The target is a BolA family transcriptional regulator from Pseudomonadota, possibly a single domain of it.

Target sequence: MSIIYKVIEEKIINKLKPDVLIISDVSHLHKGHKGVLGMDLDETHFDIKIVSDIFINKSRIERQRIIYKLLKKELDERIHALSLDLSTVREDESKKN

Starting nanobody, numbered sequentially along the chain: EVQLVESGGGLVQPGGSLRLSCAASGYTFGIHQMGWYRQAPGKGREFVAAIFEFGSTRYADSVKGRFTISRDNSKNTVYLQMNSLRAEDTAVYYCAAVTAGPDWRRYWGQGTQVTVSS

Here is the predicted structure of the unmutated complex.
């Protein structure tokens, strides 16, 4: 298990108290150009889904800013890109059924 | 089809302890997180505890310090050790799991009754 996964997980749980948290390393889908850049493997790409009622009454932009501020160190040092799915419990339930 | 089977509920005196178990089966890609919710008569279902994919835990304020969630890494089984039980802990306890894969879902067990009474 990568140490960055645990750091991200702990930070999100402590600040956002989520009902659902899914962290996926999708770096393999974003490897550099084959044949040209083959050795540029330092990019890190994560998909993160968070279901939390901390997001009640917050816009999409406000929710994204919370995550970017929370993970600023990881973004400065290691994470190249984040794809975020941020919802309240009620919003997440209406998407499924 | 994913199935969650709870066990370990029962009748216990105030101050007593119980250990709940929940085993997951039928998943294809594994389990991202497991946890426990509870529902007292006449109330909505409330969050109790969760253990997340990379080992972090979260507890409701009402149970923090008294309940401990843990997971058997090899069997996708989650446990809830409940100590210092109180009458207000009386509820049906439901196991929940979030499955991995392209179409993740949350699954629920059928529940196990915990009754704290003299």
């Amino acid at each position: 298990m990568s140490i960055i996964y645990k750091v991200i997980e702990e930070k999100i749980i402590n600040k956002l108290k989520p009902d659902v948290l899914i962290i996926s390393d999708v770096s393999h889908l974003h490897k550099g150009h084959k044949g040209v850049l083959g050795m540029d493997l330092d990019e890190t790409h994560f998909d993160i889904k968070i279901v939390s009622d901390i997001f009640i009454n917050k816009s999409r932009i406000e929710r994204q800013r919370i995550i970017y501020k929370l993970l600023k160190k990881e973004l400065d040092e290691r994470i190249h890109a984040l794809s975020l799915d941020l919802s309240t419990v009620r919003e997440d339930e209406s998407k499924k059924n | 089809e994913v199935q969650l089977v709870e066990s370990g509920g029962g009748l216990v005196q105030p101050g007593g302890s119980l250990r709940l178990s929940c085993a997951a089966s039928g998943y294809t890609f594994g389990i991202h997180q497991m946890g426990w919710y509870r529902q007292a008569p006449g109330k909505g279902r409330e969050f109790v505890a969760a253990i997340f994919e990379f080992g972090s835990t979260r507890y409701a304020d009402s149970v923090k310090g008294r309940f401990t969630i843990s997971r058997d890494n090899s069997k996708n089984t989650v446990y809830l050790q409940m100590n210092s039980l109180r009458a207000e802990d009386t509820a049906v306890y439901y196991c929940a799991a979030v499955t991995a894969g392209p179409d993740w879902r949350r699954y629920w067990g059928q529940g196990t009754q915990v009754t704290v009474s003299s």

Nothing here was measured: all structures and effects on binding are computed predictions.

## Trial 1

How would binding shift if the starting nanobody, our first reference, took on R58I, V98T and R106K?

Prediction: It would likely weaken sharply.

No reliable pose emerges. In the reference, binder R58 hydrogen-bonds to the backbone of target K17 and P18, which isoleucine's side chain cannot do. Binder V98 lies against hydrophobic target V20 and I22, and binder R106 bonds to the backbone of target D19. Any of the changes could be responsible.

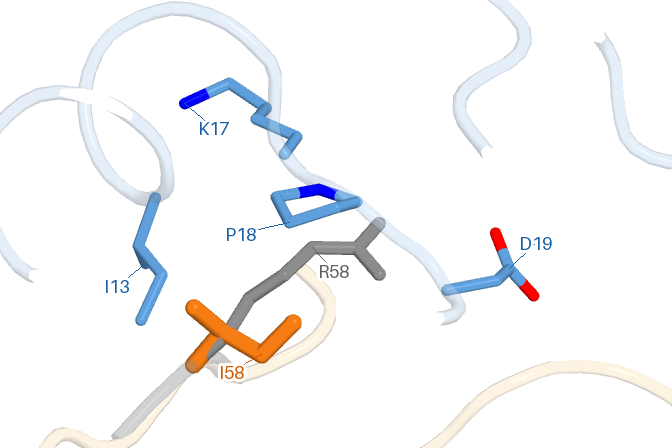
R58I, laid onto the reference pose near target I13, K17, P18 and D19, with the old side chain gray, the new one orange and the target blue. Throughout, dashed lines are the polar contacts of just the one model drawn; the discussion ignores those that don't recur across predictions.

## Trial 2

Is binding lost with F54L, S56N and R58L?

Prediction: Yes, it declines.

In CDR2, binder L54 loses phenylalanine's contacts with target M1 and I23. Binder N56 keeps a side-chain bond to target E9, but CDR2's backbone bonds to that residue disappear. Binder L58 touches target K17 and P18 without bonding to them. The thinner hydrogen-bond network may explain the decline.

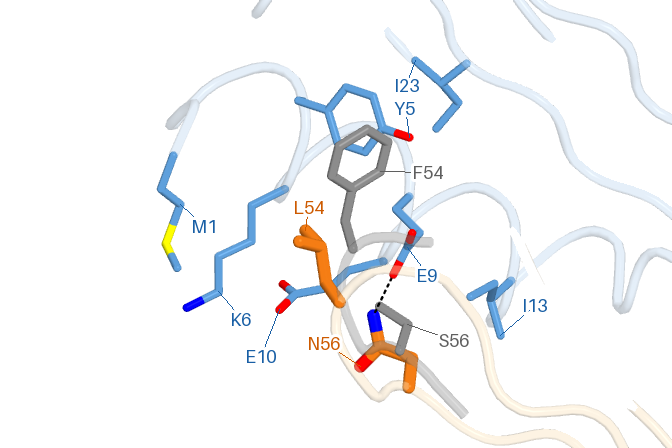
F54L and S56N near target M1, Y5, K6 and E9.

## Trial 3

How does a binder with S56T and R105N compare with the reference?

Prediction: It probably matches it.

Binder T56 retains serine's hydroxyl and its bonds to target E9, and the added methyl extends contact to target E10 and I13. Binder position 105 has no lasting contact either way, while binder F54 loses its backbone bond to target K6. Neither change is kept.

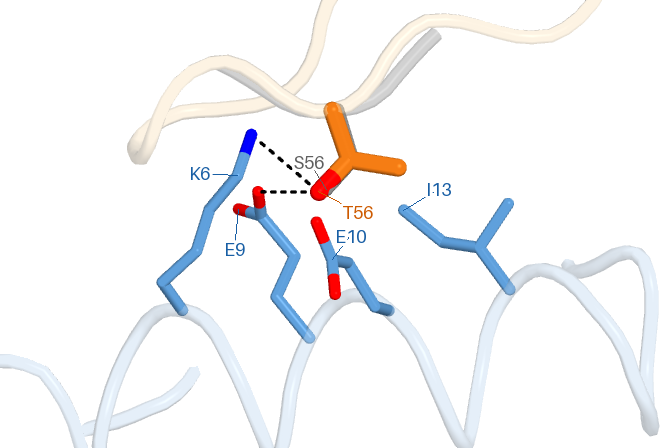
S56T near target E9, E10 and I13.

## Trial 4

What would Q33W, S56T and R58K do to binding?

Prediction: It would likely weaken greatly.

The model cannot place this binder with confidence. Binder Q33, in CDR1, normally bonds to the backbone of target strand residues D19 and L21, a job that suits an amide better than a bulky ring. Lysine at binder 58 keeps the charge but lacks arginine's broad hydrogen-bonding head. Since S56T was tolerated before, these two are the likelier causes.

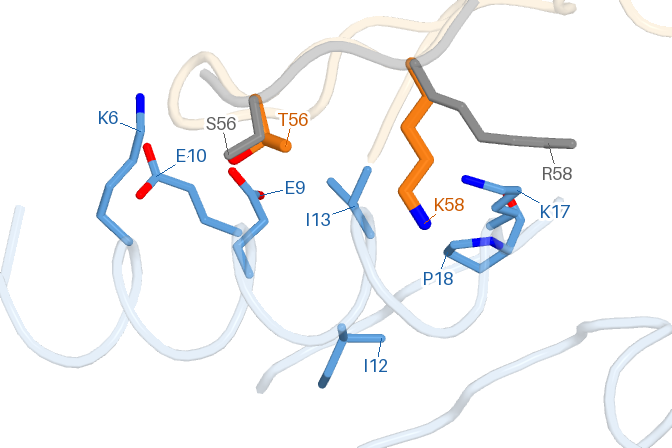
R58K and S56T, laid onto the reference pose near target E9, I13, K17 and P18.

## Trial 5

Is binding lost with F54G, T57I and R105N?

Prediction: No, it improves, and this design becomes the reference.

Binder G54 gives up the ring's contacts with target M1, Y5, K6 and I23, yet keeps a backbone bond to target E9. Binder I57 only grazes target I13, as threonine did, and binder N105 brushes target N97. Glycine may let the loop settle more comfortably, but the contacts do not explain the gain or single out a change.

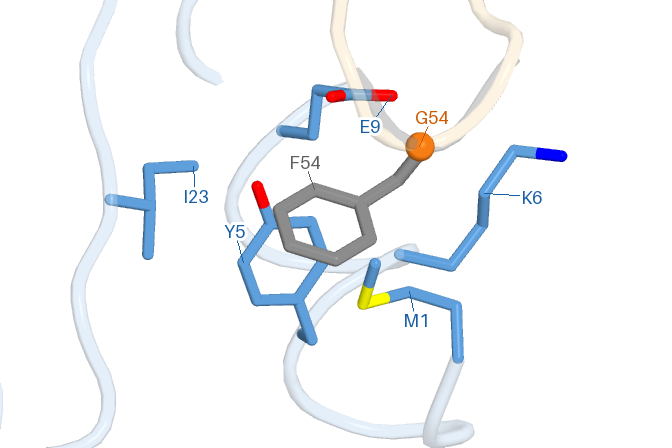
F54G near target M1, Y5, K6, E9 and I23.

## Trial 6

How do T28I, E53P and N105R fare against the new reference?

Prediction: They probably underperform it.

Binder E53 touched target M1 and hydrogen-bonded to target Y5 and E9. Proline, with no backbone NH or polar side chain, only skims them. Binder I28 and R105 make no lasting contact. Binder Y37, in the framework, loses its bond to target D19, and a new salt bridge from binder R58 to that aspartate apparently does not compensate.

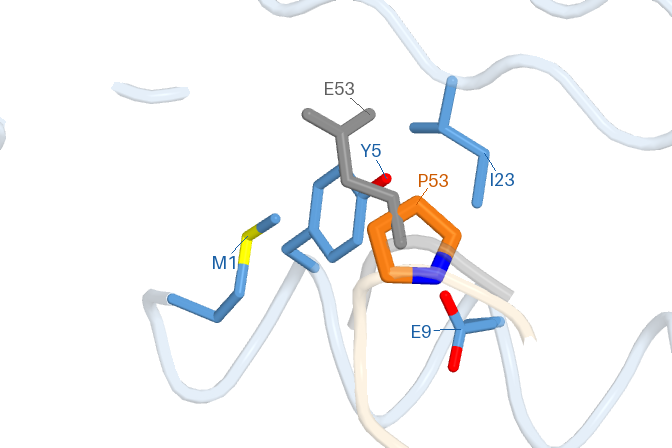
E53P near target M1, Y5 and E9.

## Trial 7

How would binding shift with S56A, V98I and N105Y?

Prediction: It would likely weaken markedly.

Binder A56 still touches target E9 but no longer hydrogen-bonds to it. Binder I98 meets target V20 and I22 as valine did, and binder Y105 makes no steady contact. Removing a hydroxyl from beside a carboxylate is a plausible cost, though isoleucine's extra bulk may also matter.

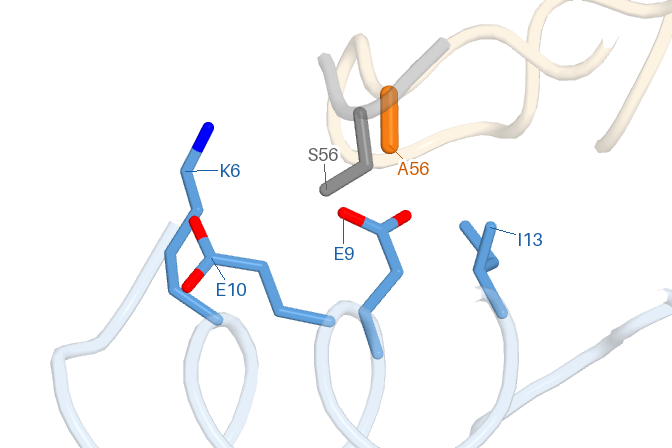
S56A near target E9, E10 and I13.

## Trial 8

Is binding lost with E53L, S56T and D103S?

Prediction: No, it is about preserved, and the reference stays.

Binder L53 keeps contact with target M1 but drops the bonds to target Y5 and E9. Binder T56 again adds target E10 and I13, while binder 103 stays out of contact. Gains and losses may cancel.

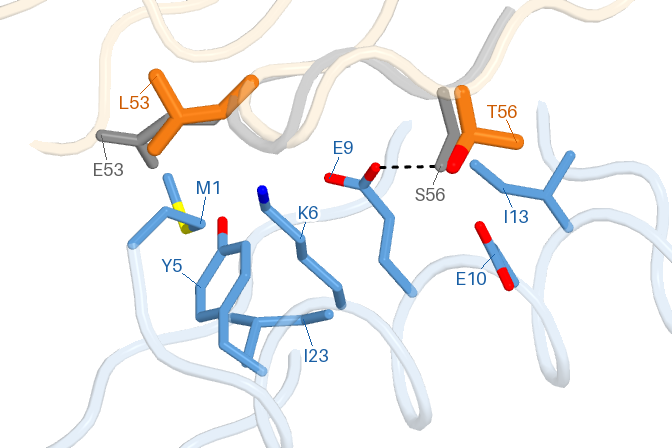
S56T and E53L near target M1, Y5, E9 and I13.

## Trial 9

How does a binder with S56T and T99V measure up to the reference?

Prediction: It probably outperforms it, and both changes carry forward.

Binder T56 holds target E9 while reaching E10 and I13 on the same helix. Binder 99, in CDR3, has no stable target contact before or after. Threonine's wider contact is a tempting explanation, but earlier combinations containing it brought no gain, so V99 may contribute indirectly.

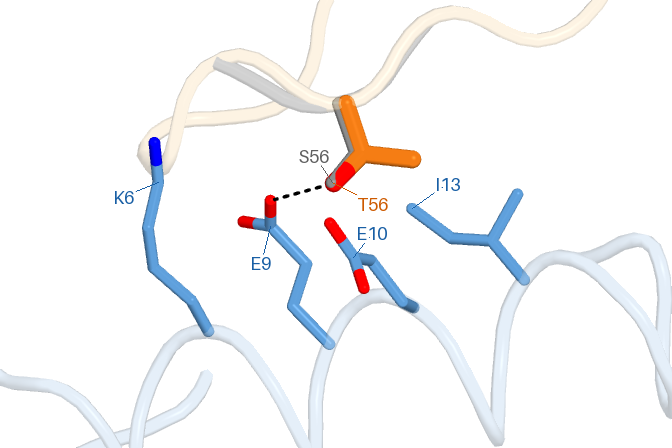
S56T near target K6, E9, E10 and I13.

## Trial 10

How would binding respond to F52W, G55Y and W104Y?

Prediction: It would likely weaken severely.

Binder W52 loses phenylalanine's contact with target P18, and binder R58 loses its bond to target K17. Binder Y55, like glycine, hardly meets target E9. Binder Y104 keeps tryptophan's contacts, reaches target K96 and gains a hydrogen bond to target D92. Added contacts do not guarantee a better design, and here the larger CDR2 side chains may fit poorly.

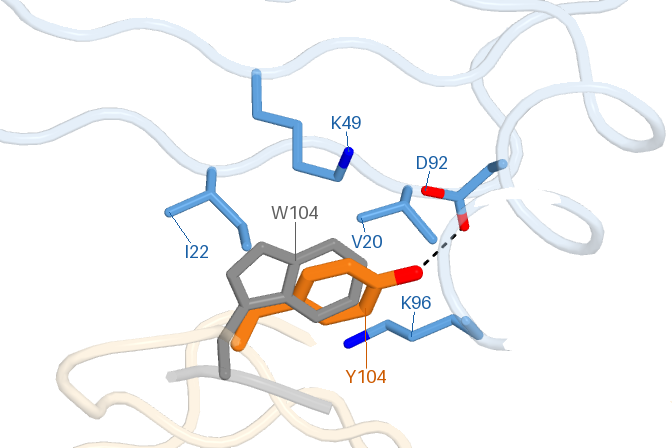
W104Y near target V20, I22, K49, D92 and K96.

## Trial 11

Is binding lost with H32G and E53R?

Prediction: Yes, it declines steeply.

Binder H32 rested against target I22, and glycine leaves that hydrophobic side chain less covered. Binder E53 is only in light contact in this reference, and arginine there settles against target M1. That contact evidently fails to rescue the pair.

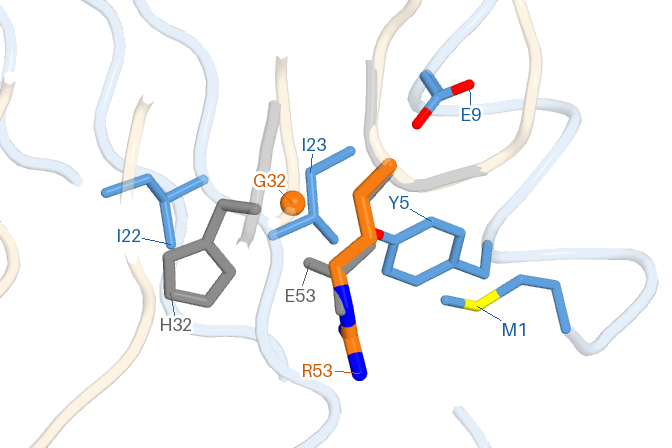
E53R and H32G near target M1, Y5, E9 and I22.

## Trial 12

How do F52S and V98L compare with the reference?

Prediction: They probably underperform it by a wide margin.

No dependable complex is modelled. Binder F52 spans target E9, I13, P18 and L21, a largely hydrophobic patch between helix and strand that serine is too small and polar to fill. Leucine at binder 98 also alters the shape offered to target V20 and I22.

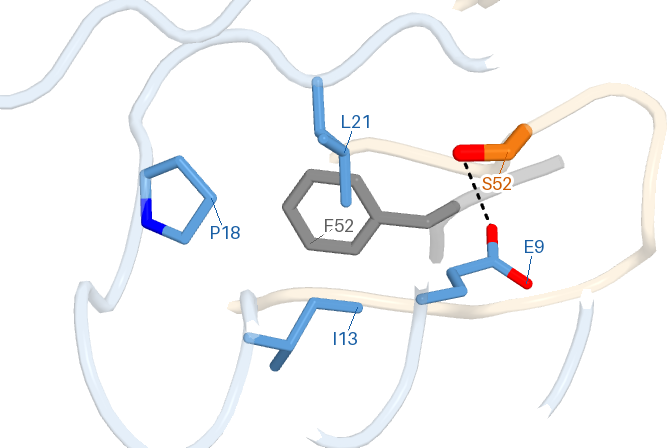
F52S near target E9, I13, P18 and L21.

## Trial 13

What would happen to binding with H32M, Q33L and E53F?

Prediction: It would likely weaken sharply.

The binder's placement becomes uncertain. Leucine cannot reproduce binder Q33's bonds to the backbone of target D19 and L21, which may leave those polar groups unpartnered. Methionine replaces the ring beside target I22, and phenylalanine adds bulk at binder 53, so the cause is unresolved.

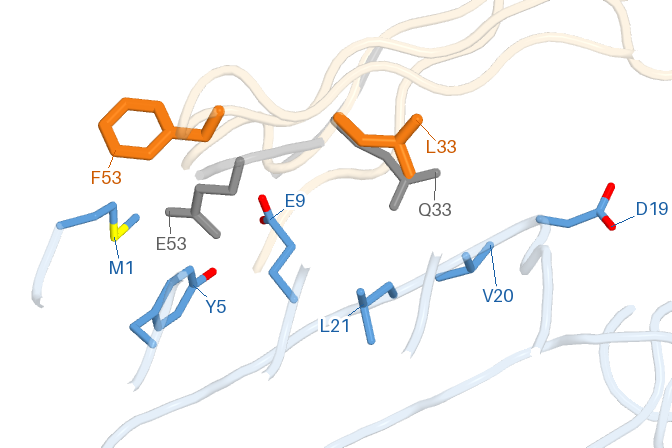
E53F and Q33L, laid onto the reference pose near target Y5, E9, D19 and L21.

## Trial 14

Is binding lost with R58L, V98I and W104F?

Prediction: Yes, it declines heavily.

There is no trustworthy pose to inspect. Leucine removes binder R58's means of bonding to target K17 and P18. Binder V98 and W104 together cover target V20 and I22, and enlarging one while shrinking the other may spoil that fit.

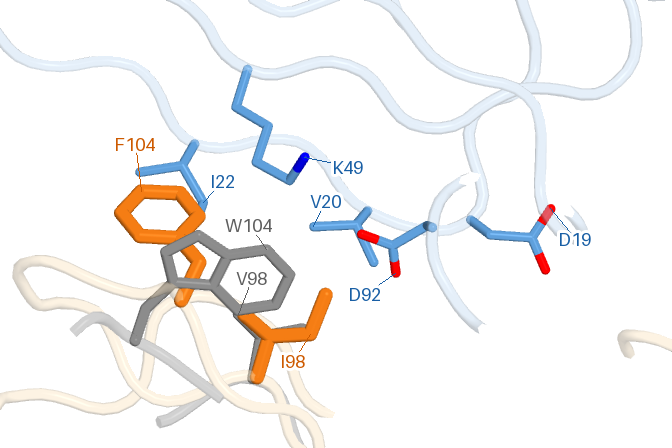
W104F and V98I, laid onto the reference pose near target V20, I22 and K49.

## Trial 15

How does a binder with E53R, G55H and R58H stand against the reference?

Prediction: It probably falls far short.

Again the pose is unreliable. Histidine at binder 58 may be too short to reach the backbone of target K17 and P18. Binder 53 and 55, previously just at the edge of target E9, also grow larger and could disturb the loop.

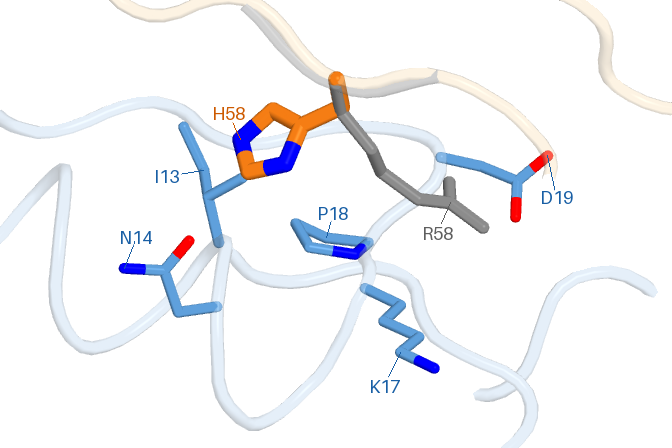
R58H, laid onto the reference pose near target I13, K17 and P18.

## Trial 16

How would binding shift with E53R and N105R?

Prediction: It would likely weaken.

Binder R53 lies against target M1, and binder 105 remains without steady contact. Binder F52 loses target P18, and binder G54 loses a backbone bond to target K6, suggesting a disturbed CDR2. The drop is milder than when E53R accompanied H32G, which hints that H32 matters.

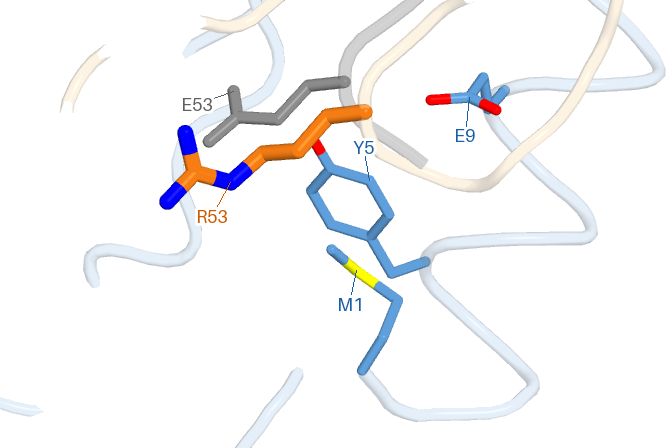
E53R near target M1, Y5 and E9.

## Trial 17

Is binding lost with E53Y and G55Y?

Prediction: Yes, it declines greatly.

Binder Y53 gains firmer contact with target M1 and Y5, while binder Y55 scarcely touches target E9. The whole pose moves, breaking the bonds from binder Y37 to target D19 and from binder R58 to target K17 and P18. The rings may be accommodated at the expense of these anchors.

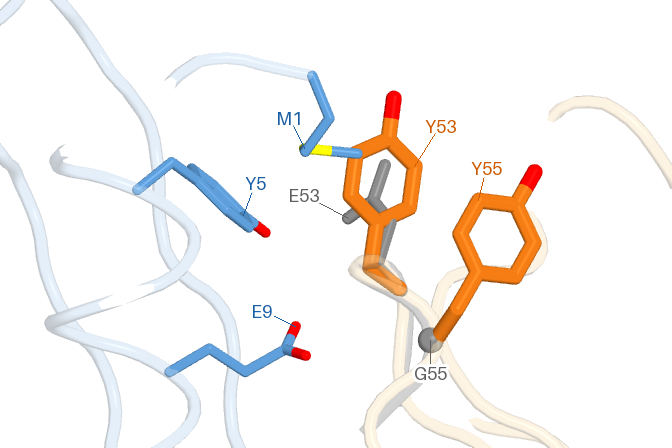
E53Y and G55Y near target M1, Y5 and E9.

## Trial 18

How do E53K and R58D fare against the reference?

Prediction: They probably underperform it badly.

No convincing pose is found. Both changes reverse a charge. Aspartate at binder 58 cannot donate hydrogen bonds to backbone carbonyls as arginine can, and it may be repelled by nearby target D19. Lysine's share at binder 53 cannot be separated out.

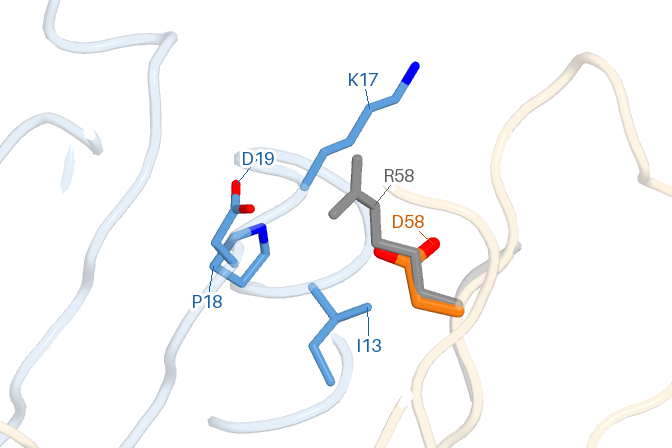
R58D, laid onto the reference pose near target K17, P18 and D19.

## Trial 19

How would binding shift with G30S and E53L?

Prediction: It would likely weaken.

Binder 30 makes no lasting contact as either residue, and binder L53 only brushes target Y5 and E9. Binder G54 loses its backbone bond to target K6, while binder W104 gains contact with target D92. These small differences do not clearly explain the decline.

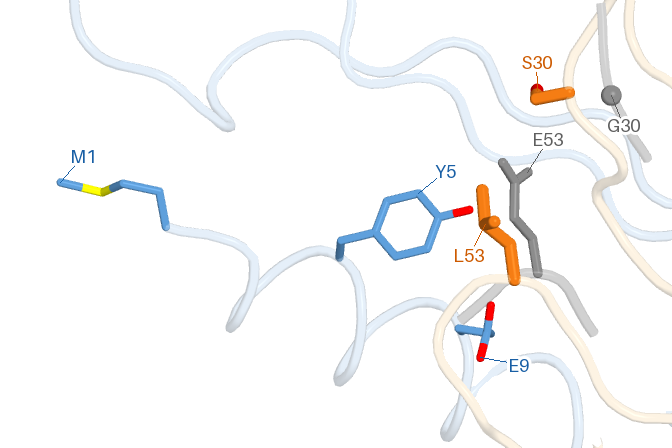
E53L and G30S near target M1, Y5 and E9.

## What the predictions favor

The best design comes from trial 9. It carries F54G, S56T, T57I, T99V and R105N, has a confidently modelled interface, and is predicted to bind far better than the starting nanobody.

Final sequence: EVQLVESGGGLVQPGGSLRLSCAASGYTFGIHQMGWYRQAPGKGREFVAAIFEGGTIRYADSVKGRFTISRDNSKNTVYLQMNSLRAEDTAVYYCAAVVAGPDWNRYWGQGTQVTVSS

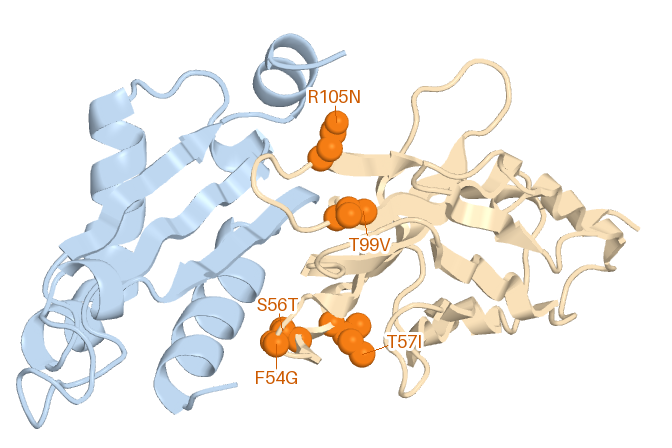
The final complex, with the target pale blue, the binder pale orange and side chains that differ from the start as orange spheres.

Because every trial combines changes, preferences at single positions are inferences. Along the target helix, the predictions favor a small hydroxyl-bearing residue at binder 56, bonded to target E9, with threonine also reaching target I13. Glycine suffices at binder 54, where the backbone does the bonding.

Along the target loop and strand from K17 to L21, they favor polar side chains with the right reach: binder Q33 and R58 for the backbone, and binder Y37 for target D19. The hydrophobic surfaces suit binder F52 against target I13, P18 and L21, and binder H32, V98 and W104 around target I22.

The predictions argue against replacing Q33 or R58, removing the hydroxyl at binder 56, resizing the residues that cover the hydrophobic surfaces, or putting bulky side chains at binder 53 and 55.